Substitutions in a minibinder against a bacterial GH16 domain-containing protein

The target was a bacterial GH16 domain-containing protein, or possibly one domain of it: MRAFYLLILFTWATSPVFAQHKPDTLFYESFDNPTLNRAKWNVEVTGVNAHTVNNEQQAYVDSTATLIFKNGLLDIKPIYQQGFTIKGGRKYDFISGRINTRQKFEFTYGTASARIKMAAGAGLWPAFWALGEGKWPDCGEIDMMENVGDSSWVSHALHGPGYFGNTPLAHRSFFPKGIDVTQWHIYSVNWTKDSLIFCVDGTVTYTVTREMVEKYGRWAYDNPKFIILNYALGGGYPQGVNKVQSPYPGLPQSTVDKIKAGKADYLVDWVLVTRD

The starting binder was: KKPLFMDSEEGAKGLYSLAKKDPEKFEEFAKKFGLEGLTQEDLDKLFADGFSPEKFFQLLQDKLRKSGNEDVSLVFNRSSNTIIFILSPKFFD

Folding the sequences together gives this model.
């Protein structure tokens, strides 16, 4: 198999249709290994190196139950675990996963992309985003993809000084008829000194220029950012969209049942960052 | 999963040349990379209309989407006009 693989790759890789001069690959995570590459990724643990934000209903844990590596995919899988207690005694009824590349891979400018498939369900909050070192929101935040359970759209956003929380620099991108978040898609941002261009499947969905940002506050996108993948449950943003208050804020019983049934997967095939 | 890189214009020229000089190898390439239905005429039109890297990427993406091939993914790098092919391990079977 390895010899056959190398022969096939060499034959097509030297084809005149493929470039000999190419952008730098700054980061490539294929998720082909059955374990997390800890040289590339940190695991966030609520009560240890992370805290709950946005009234989210999960605790993040370092567990193979919530961070599953199988069939060349990362599966971030929320688990119903009533009364899960963190260090410090706070209780949660859900556990989930959050990983980041902080101090292991950070980049300034370039194109960040990930291939993603997610479950549908009100209050399921998968995310692919990037964050700067230092105090939020001054450090700058780039949200390549967020969804809060409506399968018909994803959102993109920027947070920084003067444009954070309920930021005016946000956009919902709706899928065409017959297509939704439950299929595989590629979410990306092209980040330059003067703009951030968000794409879904190579189609531009939202363009933010330096001029647009500076209408609201300081351009916070000249410093290094690290990548984050996480799966939040409920909280303020989903609740604002779905208006659900019980059994959990932003998280209706139908979605709780989906989590209990093991049907609320957030799948990531790969993450790629390139720069010219 | 392994990335291969294609400069949009040079790649389109290479595919056009391949389609013209060796149609069987062009069809083999198209089948392997999930680009069935890509034709020399498609490429002629791109060049006649004043070649656009973005339009070429969208042409390839449309063919790939229609094929249903899940072993190849395409990423467009707008800064360099580069198309990146991400190939699953199953592509090499």
């Amino acid at each position: 198999m390895r010899a056959f693989y190398l022969l096939i790759l060499f034959t097509w890789a030297t084809s005149p249709v493929f470039a000999q001069h190419k952008p730098d690959t700054l980061f490539y995570e294929s998720f082909d290994n059955p374990t997390l590459n800890r040289a590339k990724w940190n695991v966030e643990v609520t009560g240890v190196n992370a805290h709950t934000v946005n009234n989210e209903q999960q605790a993040y844990v370092d567990s193979t139950a919530t961070l599953i590596f199988k069939n060349g995919l990362l599966d971030i899988k929320p688990i119903y675990q009533q009364g899960f207690t963190i260090k410090g005694g706070r209780k949660y009824d859900f556990i989930s996963g959050r990983i980041n590349t902080r101090q292991k891979f950070e980049f300034t400018y370039g194109t960040a992309s990930a291939r993603i498939k997610m479950a549908a369900g009100a209050g399921l909050w998968p995310a692919f985003w990037a964050l700067g070192e230092g105090k939020w929101p001054d450090c700058g935040e780039i949200d390549m993809m967020e969804n809060v359970g409506d399968s018909s759209w994803v959102s993109h956003a920027l947070h920084g000084p003067g444009y954070f929380g309920n930021t005016p620099l946000a956009h919902r991108s709706f899928f065409p008829k017959g297509i939704d978040v439950t299929q595989w898609h590629i979410y990306s941002v092209n980040w330059t000194k003067d703009s951030l261009i968000f794409c879904v499947d190579g189609t531009v969905t939202y363009t933010v220029t330096r001029e647009m940002v500076e209408k609201y506050g300081r351009w916070a996108y000249d410093n290094p950012k690290f990548i984050i993948l996480n799966y939040a449950l409920g909280g303020g943003y989903p609740q604002g969209v779905n208006k659900v208050q019980s059994p959990y804020p932003g998280l209706p019983q139908s979605t709780v049942d989906k989590i209990k049934a093991g049907k609320a997967d957030y799948l990531v095939d790969w993450v790629l960052v390139t720069r010219d | 999963k392994k990335p291969l890189f294609m400069d949009s214009e040079e790649g389109a020229k290479g595919l056009y040349s391949l389609a013209k000089k060796d149609p069987e190898k062009f069809e083999e390439f198209a089948k392997k990379f999930g680009l069935e239905g890509l034709t020399q005429e498609d490429l002629d039109k791109l060049f006649a209309d004043g070649f656009s890297p973005e339009k070429f990427f969208q042409l390839l993406q449309d063919k790939l989407r229609k094929s249903g091939n899940e072993d190849v993914s395409l990423v467009f790098n707008r800064s360099s006009n580069t198309i990146i092919f991400i190939l699953s391990p199953k592509f090499f079977d």

All structures were predicted, and every binding outcome rests on computed interface scores rather than measurement.

1. The first variant combined Asn81Gly and Phe92Val, and predicted affinity rose. Binder position 81, in the third strand, had no steady target contact with either residue. In a loop, Phe92 had rested against target Leu9, whereas the smaller valine only grazed target Asn71. Elsewhere, hydrogen bonds formed from the binder's Glu70 backbone to target Arg115 and from binder Ser88 to target Asp269, while binder Lys1 and Met6 lost some packing. The new bonds may explain the gain, but neither substitution could be credited alone. This variant became the reference.

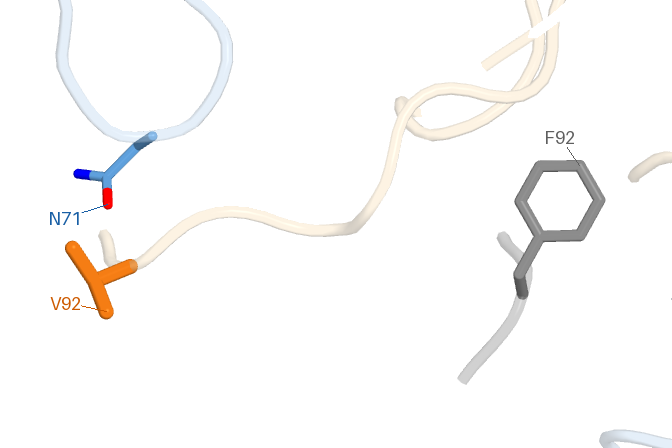
Phe92Val near target Asn71, with the old binder laid onto the new pose, the old side chain gray, the new one orange and the target residue blue. Each close-up shows one of several predicted models, with close polar atoms joined by dashes; the text counts only contacts that most of the models share.

2. Leu4Phe with Phe29Leu left predicted affinity about the same. In the binder's first strand, Leu4 had packed against target Ala13 and Phe18, but its larger replacement only brushed Phe18. In the second helix, Leu29 kept the contact with target Trp12 and gave up Phe18. Close packing on target Phe18 therefore seemed dispensable. The reference was kept.

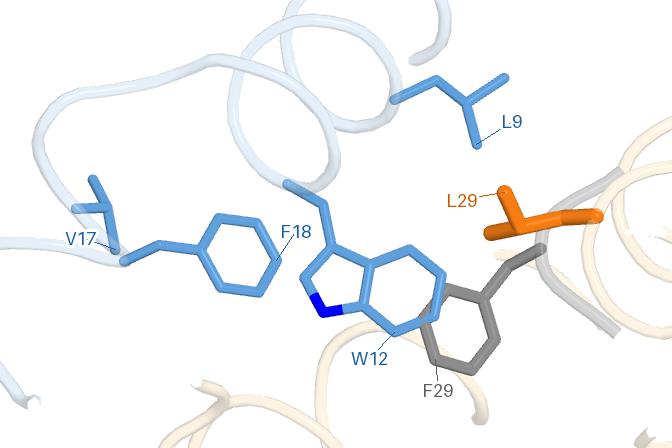
Phe29Leu with target Leu9, Trp12, Val17 and Phe18.

3. Together, Pro3Arg and Met6Phe were expected to hurt binding. Arg3, in the binder's opening loop, retained proline's contact with target Tyr28 and added a hydrogen bond to target Thr25. In the first strand, Met6 had packed against target Phe18, whereas phenylalanine only skimmed it and Val17. The hydrogen bonds from binder Glu70 and Ser88 disappeared, as did the contact of binder Ile84 with target Leu272. These losses may have outweighed the gains, and neither substitution was carried forward.

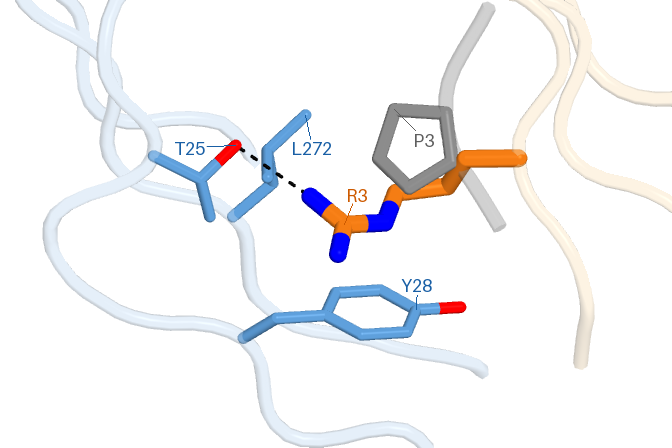
Pro3Arg with target Thr25, Tyr28 and Leu272.

4. Pairing Gln61Ser with Ser79Ala made little difference to the score. Shortening Gln61, in the binder's fourth helix, removed its hydrogen bond to the backbone of target Asp201. Loop residue Ser79 had bonded to target Asn190 and Asp276, while alanine, lacking a hydroxyl, simply lay against Asp276. Such bonds may be worth little when water can replace them. The reference stood.

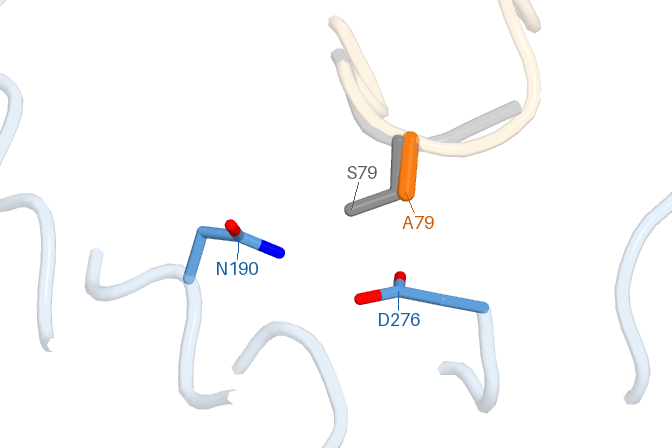
Ser79Ala beside target Asn190 and Asp276.

5. With Pro53Asp, predicted affinity was essentially unchanged. Neither residue at this position in the binder's fourth helix made steady contact with the target, which probably explains why the added charge was tolerated. The substitution was not retained.

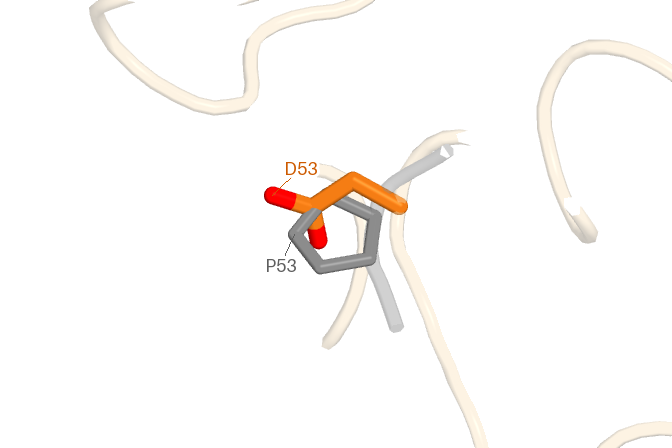
Pro53Asp, with no target residue close enough to be drawn.

6. Asn77Asp gave higher predicted affinity. In the binder's second strand, asparagine had hydrogen-bonded to target Thr274 and Asp276. Aspartate kept only the Thr274 bond, as suits a carboxylate, which accepts a bond from a hydroxyl but pairs poorly with another carboxylate. Binder Ser79 and Ser80 also lost their bonds to target Asp276, while binder Met6 regained contact with target Val17. These changes did not readily explain the improvement. The variant became the reference, adding Asp77 to Gly81 and Val92.

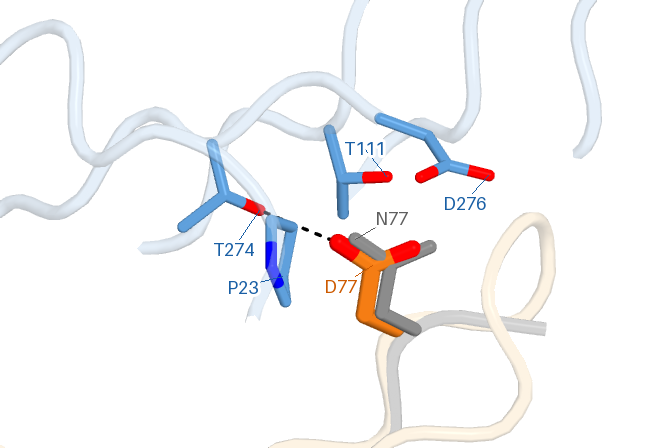
Asn77Asp with target Pro23, Thr111, Thr274 and Asp276.

7. Gly14Ala scored about level with the reference. Glycine, in the binder's first helix, had scarcely reached target Val17, and the added methyl group settled against both Pro16 and Val17. Although alanine generally suits helices and nonpolar neighbors, the extra contact brought no clear predicted benefit, so glycine stayed.

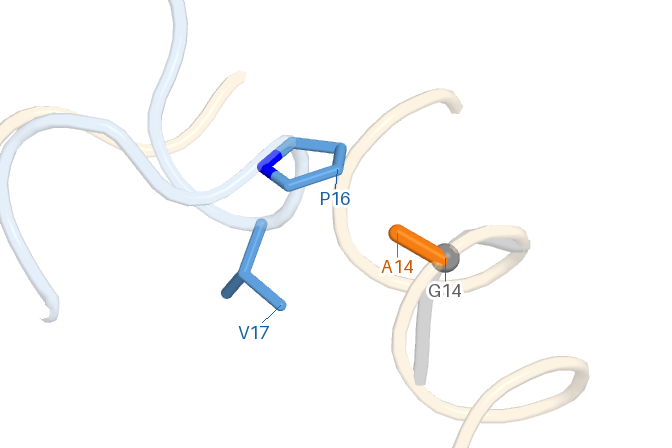
Gly14Ala beside target Pro16 and Val17.

8. Predicted affinity fell with the combination of Pro3Leu and Val75Phe. Binder Leu3 lay against target Tyr28, as proline had. In the second strand, Val75 had packed against target Trp270, and phenylalanine extended this to Thr111, Ser113, Ile186 and Ser188. Binder Arg65 gained a salt bridge to target Asp201, but binder Gln61 and Glu70 lost hydrogen bonds, and binder Asp77 came close to the similarly charged target Asp276. This variant alone could not show which substitution was responsible, and both were set aside.

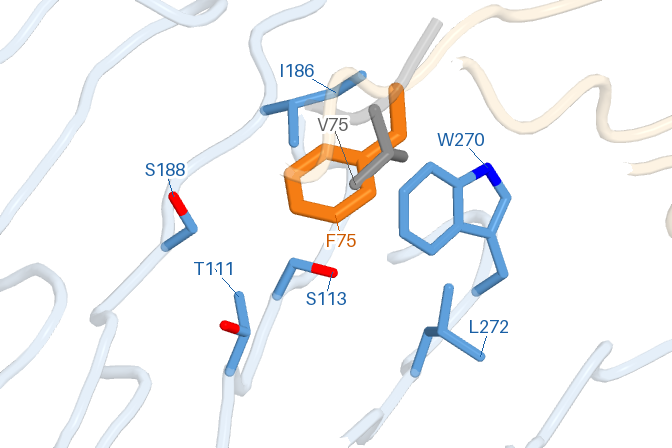
Val75Phe with target Thr111, Ser113, Ile186, Ser188, Trp270 and Leu272.

9. Val75Phe alone was also inferior by the score. The ring again reached target Thr111, Ser113, Ile186 and Ser188, this time without valine's contact with Trp270. Binder Ser79 lost its hydrogen bond to target Asn190, and binder Asp77 again approached target Asp276. Phenylalanine was thus enough to lower predicted affinity despite touching more of the target, perhaps because its bulk shifted the strand and brought negative charges together. The reference kept Val75.

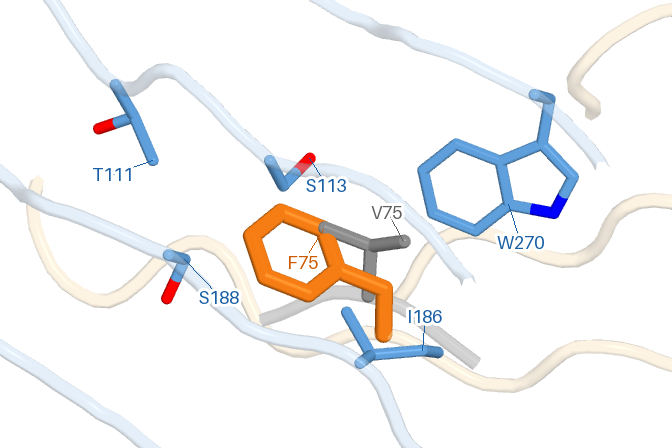
Val75Phe with target Thr111, Ser113, Ile186, Ser188 and Trp270.

10. Leu74Ile was expected neither to help nor to hurt. Both isomers, in the binder's second strand, made only glancing contact with target Ile186, so moving the side chain's branch apparently mattered little. The reference was unchanged.

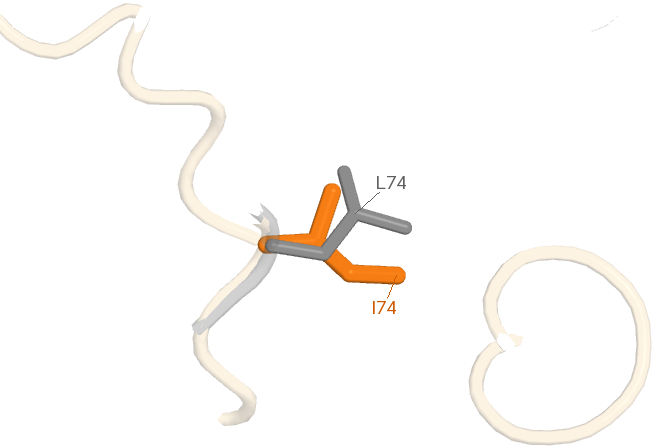
Leu74Ile, with no target residue near enough to be shown.

11. Asp7Leu raised predicted affinity. Aspartate, in the binder's first strand, had lightly touched target Ala19, whereas leucine had no steady target contact. The pose shifted, however, and binder Lys2 gained a hydrogen bond from its backbone to target Tyr28, plus bonds to the backbones of target Ser30 and Gly72. Binder Pro3 left target Tyr28, and binder Leu4 left target Ala13 and Phe18. The benefit was probably indirect, with replacement of a charged residue by a nonpolar one favoring a different seating. This variant became the reference.

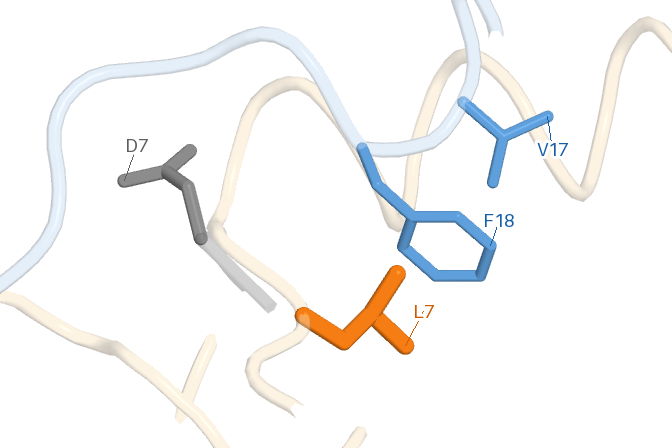
Asp7Leu with target Val17 and Phe18, the old binder laid onto the new pose.

12. After Leu7Val, predicted affinity held steady. Unlike leucine, valine packed against target Val17 and Phe18, while binder Gln58 lost its bond to target Gly202 and binder Arg78 its contact with target Ile197. The similar scores suggested that removing aspartate had mattered more than which aliphatic residue replaced it. Leu7 was kept.

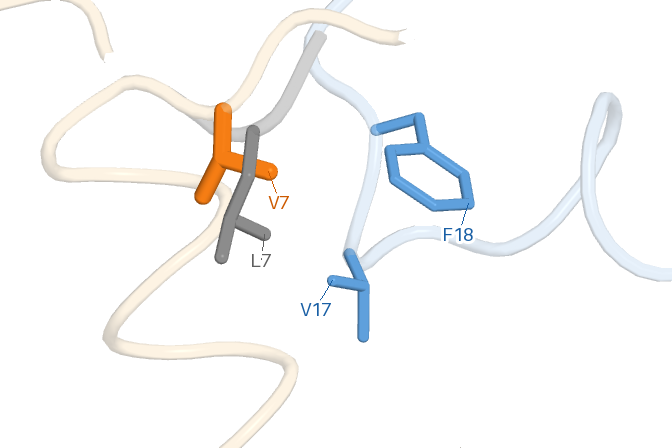
Leu7Val beside target Val17 and Phe18.

13. Val92Phe restored the starting residue and scored much like the reference. Binder Val92 had no steady target contact by this stage, while phenylalanine lay against target Tyr5, Leu6 and Leu9. That nonpolar patch apparently offered little net reward. The result hinted that Asn81Gly had mattered in the first variant, but it was never tested alone and the pose had since changed. Val92 remained.

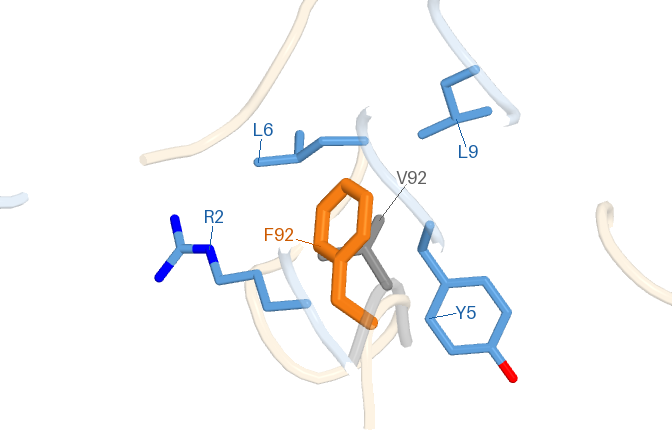
Val92Phe with target Arg2, Tyr5, Leu6 and Leu9.

14. Ser8Thr produced no appreciable change in predicted affinity. In a binder loop, serine had grazed target Gln20 and His21, whereas threonine, with its extra methyl group, packed against target Lys22. Binder Ile86 also gained contact with target Tyr28, but the variant did not displace the reference.

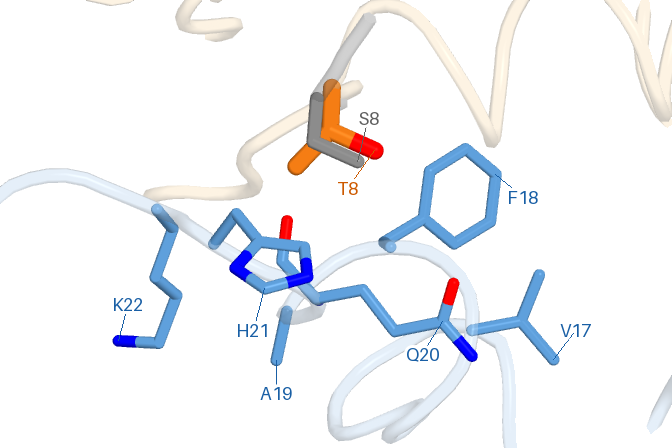
Ser8Thr alongside the target stretch from Val17 to Lys22.

The best design was variant 11, carrying Asp7Leu, Asn77Asp, Asn81Gly and Phe92Val. Its predicted affinity was far higher than that of the starting binder, and its interface was modelled with confidence.

Its sequence was: KKPLFMLSEEGAKGLYSLAKKDPEKFEEFAKKFGLEGLTQEDLDKLFADGFSPEKFFQLLQDKLRKSGNEDVSLVFDRSSGTIIFILSPKFVD

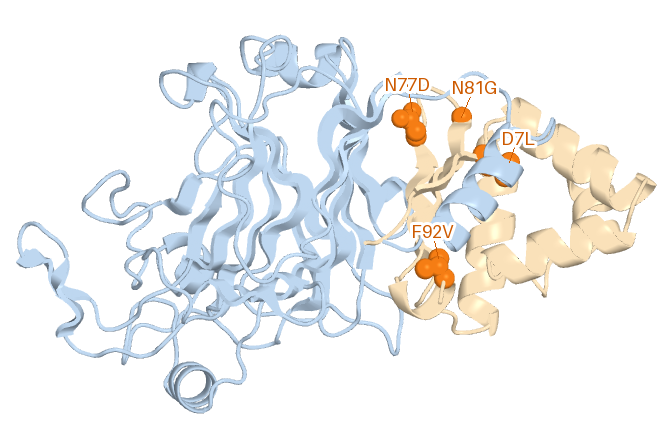
The final complex, with the target pale blue, the binder pale orange and the side chains that differ from the start as orange spheres.

Against this target, the predictions favored aliphatic side chains lying on the target's strands: binder Val75 on Ser113 and Trp270, binder Ile84 on Leu272 and Thr274, and binder Ile86 on Trp270. Only position 75 among these was varied, and compact valine was preferred to phenylalanine. Nearby, binder position 77 did better with aspartate than asparagine as a partner for target Thr274.

Polar contacts surrounded this packing. Binder Lys2 formed a salt bridge with target Asp269 and bonded to the target backbone, while binder Gln58 and Arg78 bonded to the backbone of target Gly202. Hydrogen-bond donors appeared to suit these positions, although no alternatives were tried. Binder position 7 favored leucine or valine over aspartate, even without a direct contact in leucine's case.

The predictions argued against a bulky ring at binder position 75, against combining Pro3Arg with Met6Phe, and possibly against crowding binder Asp77 toward target Asp276. Extra packing on the target's N-terminal stretch, from binder positions 8, 14 or 92, brought no clear predicted gain.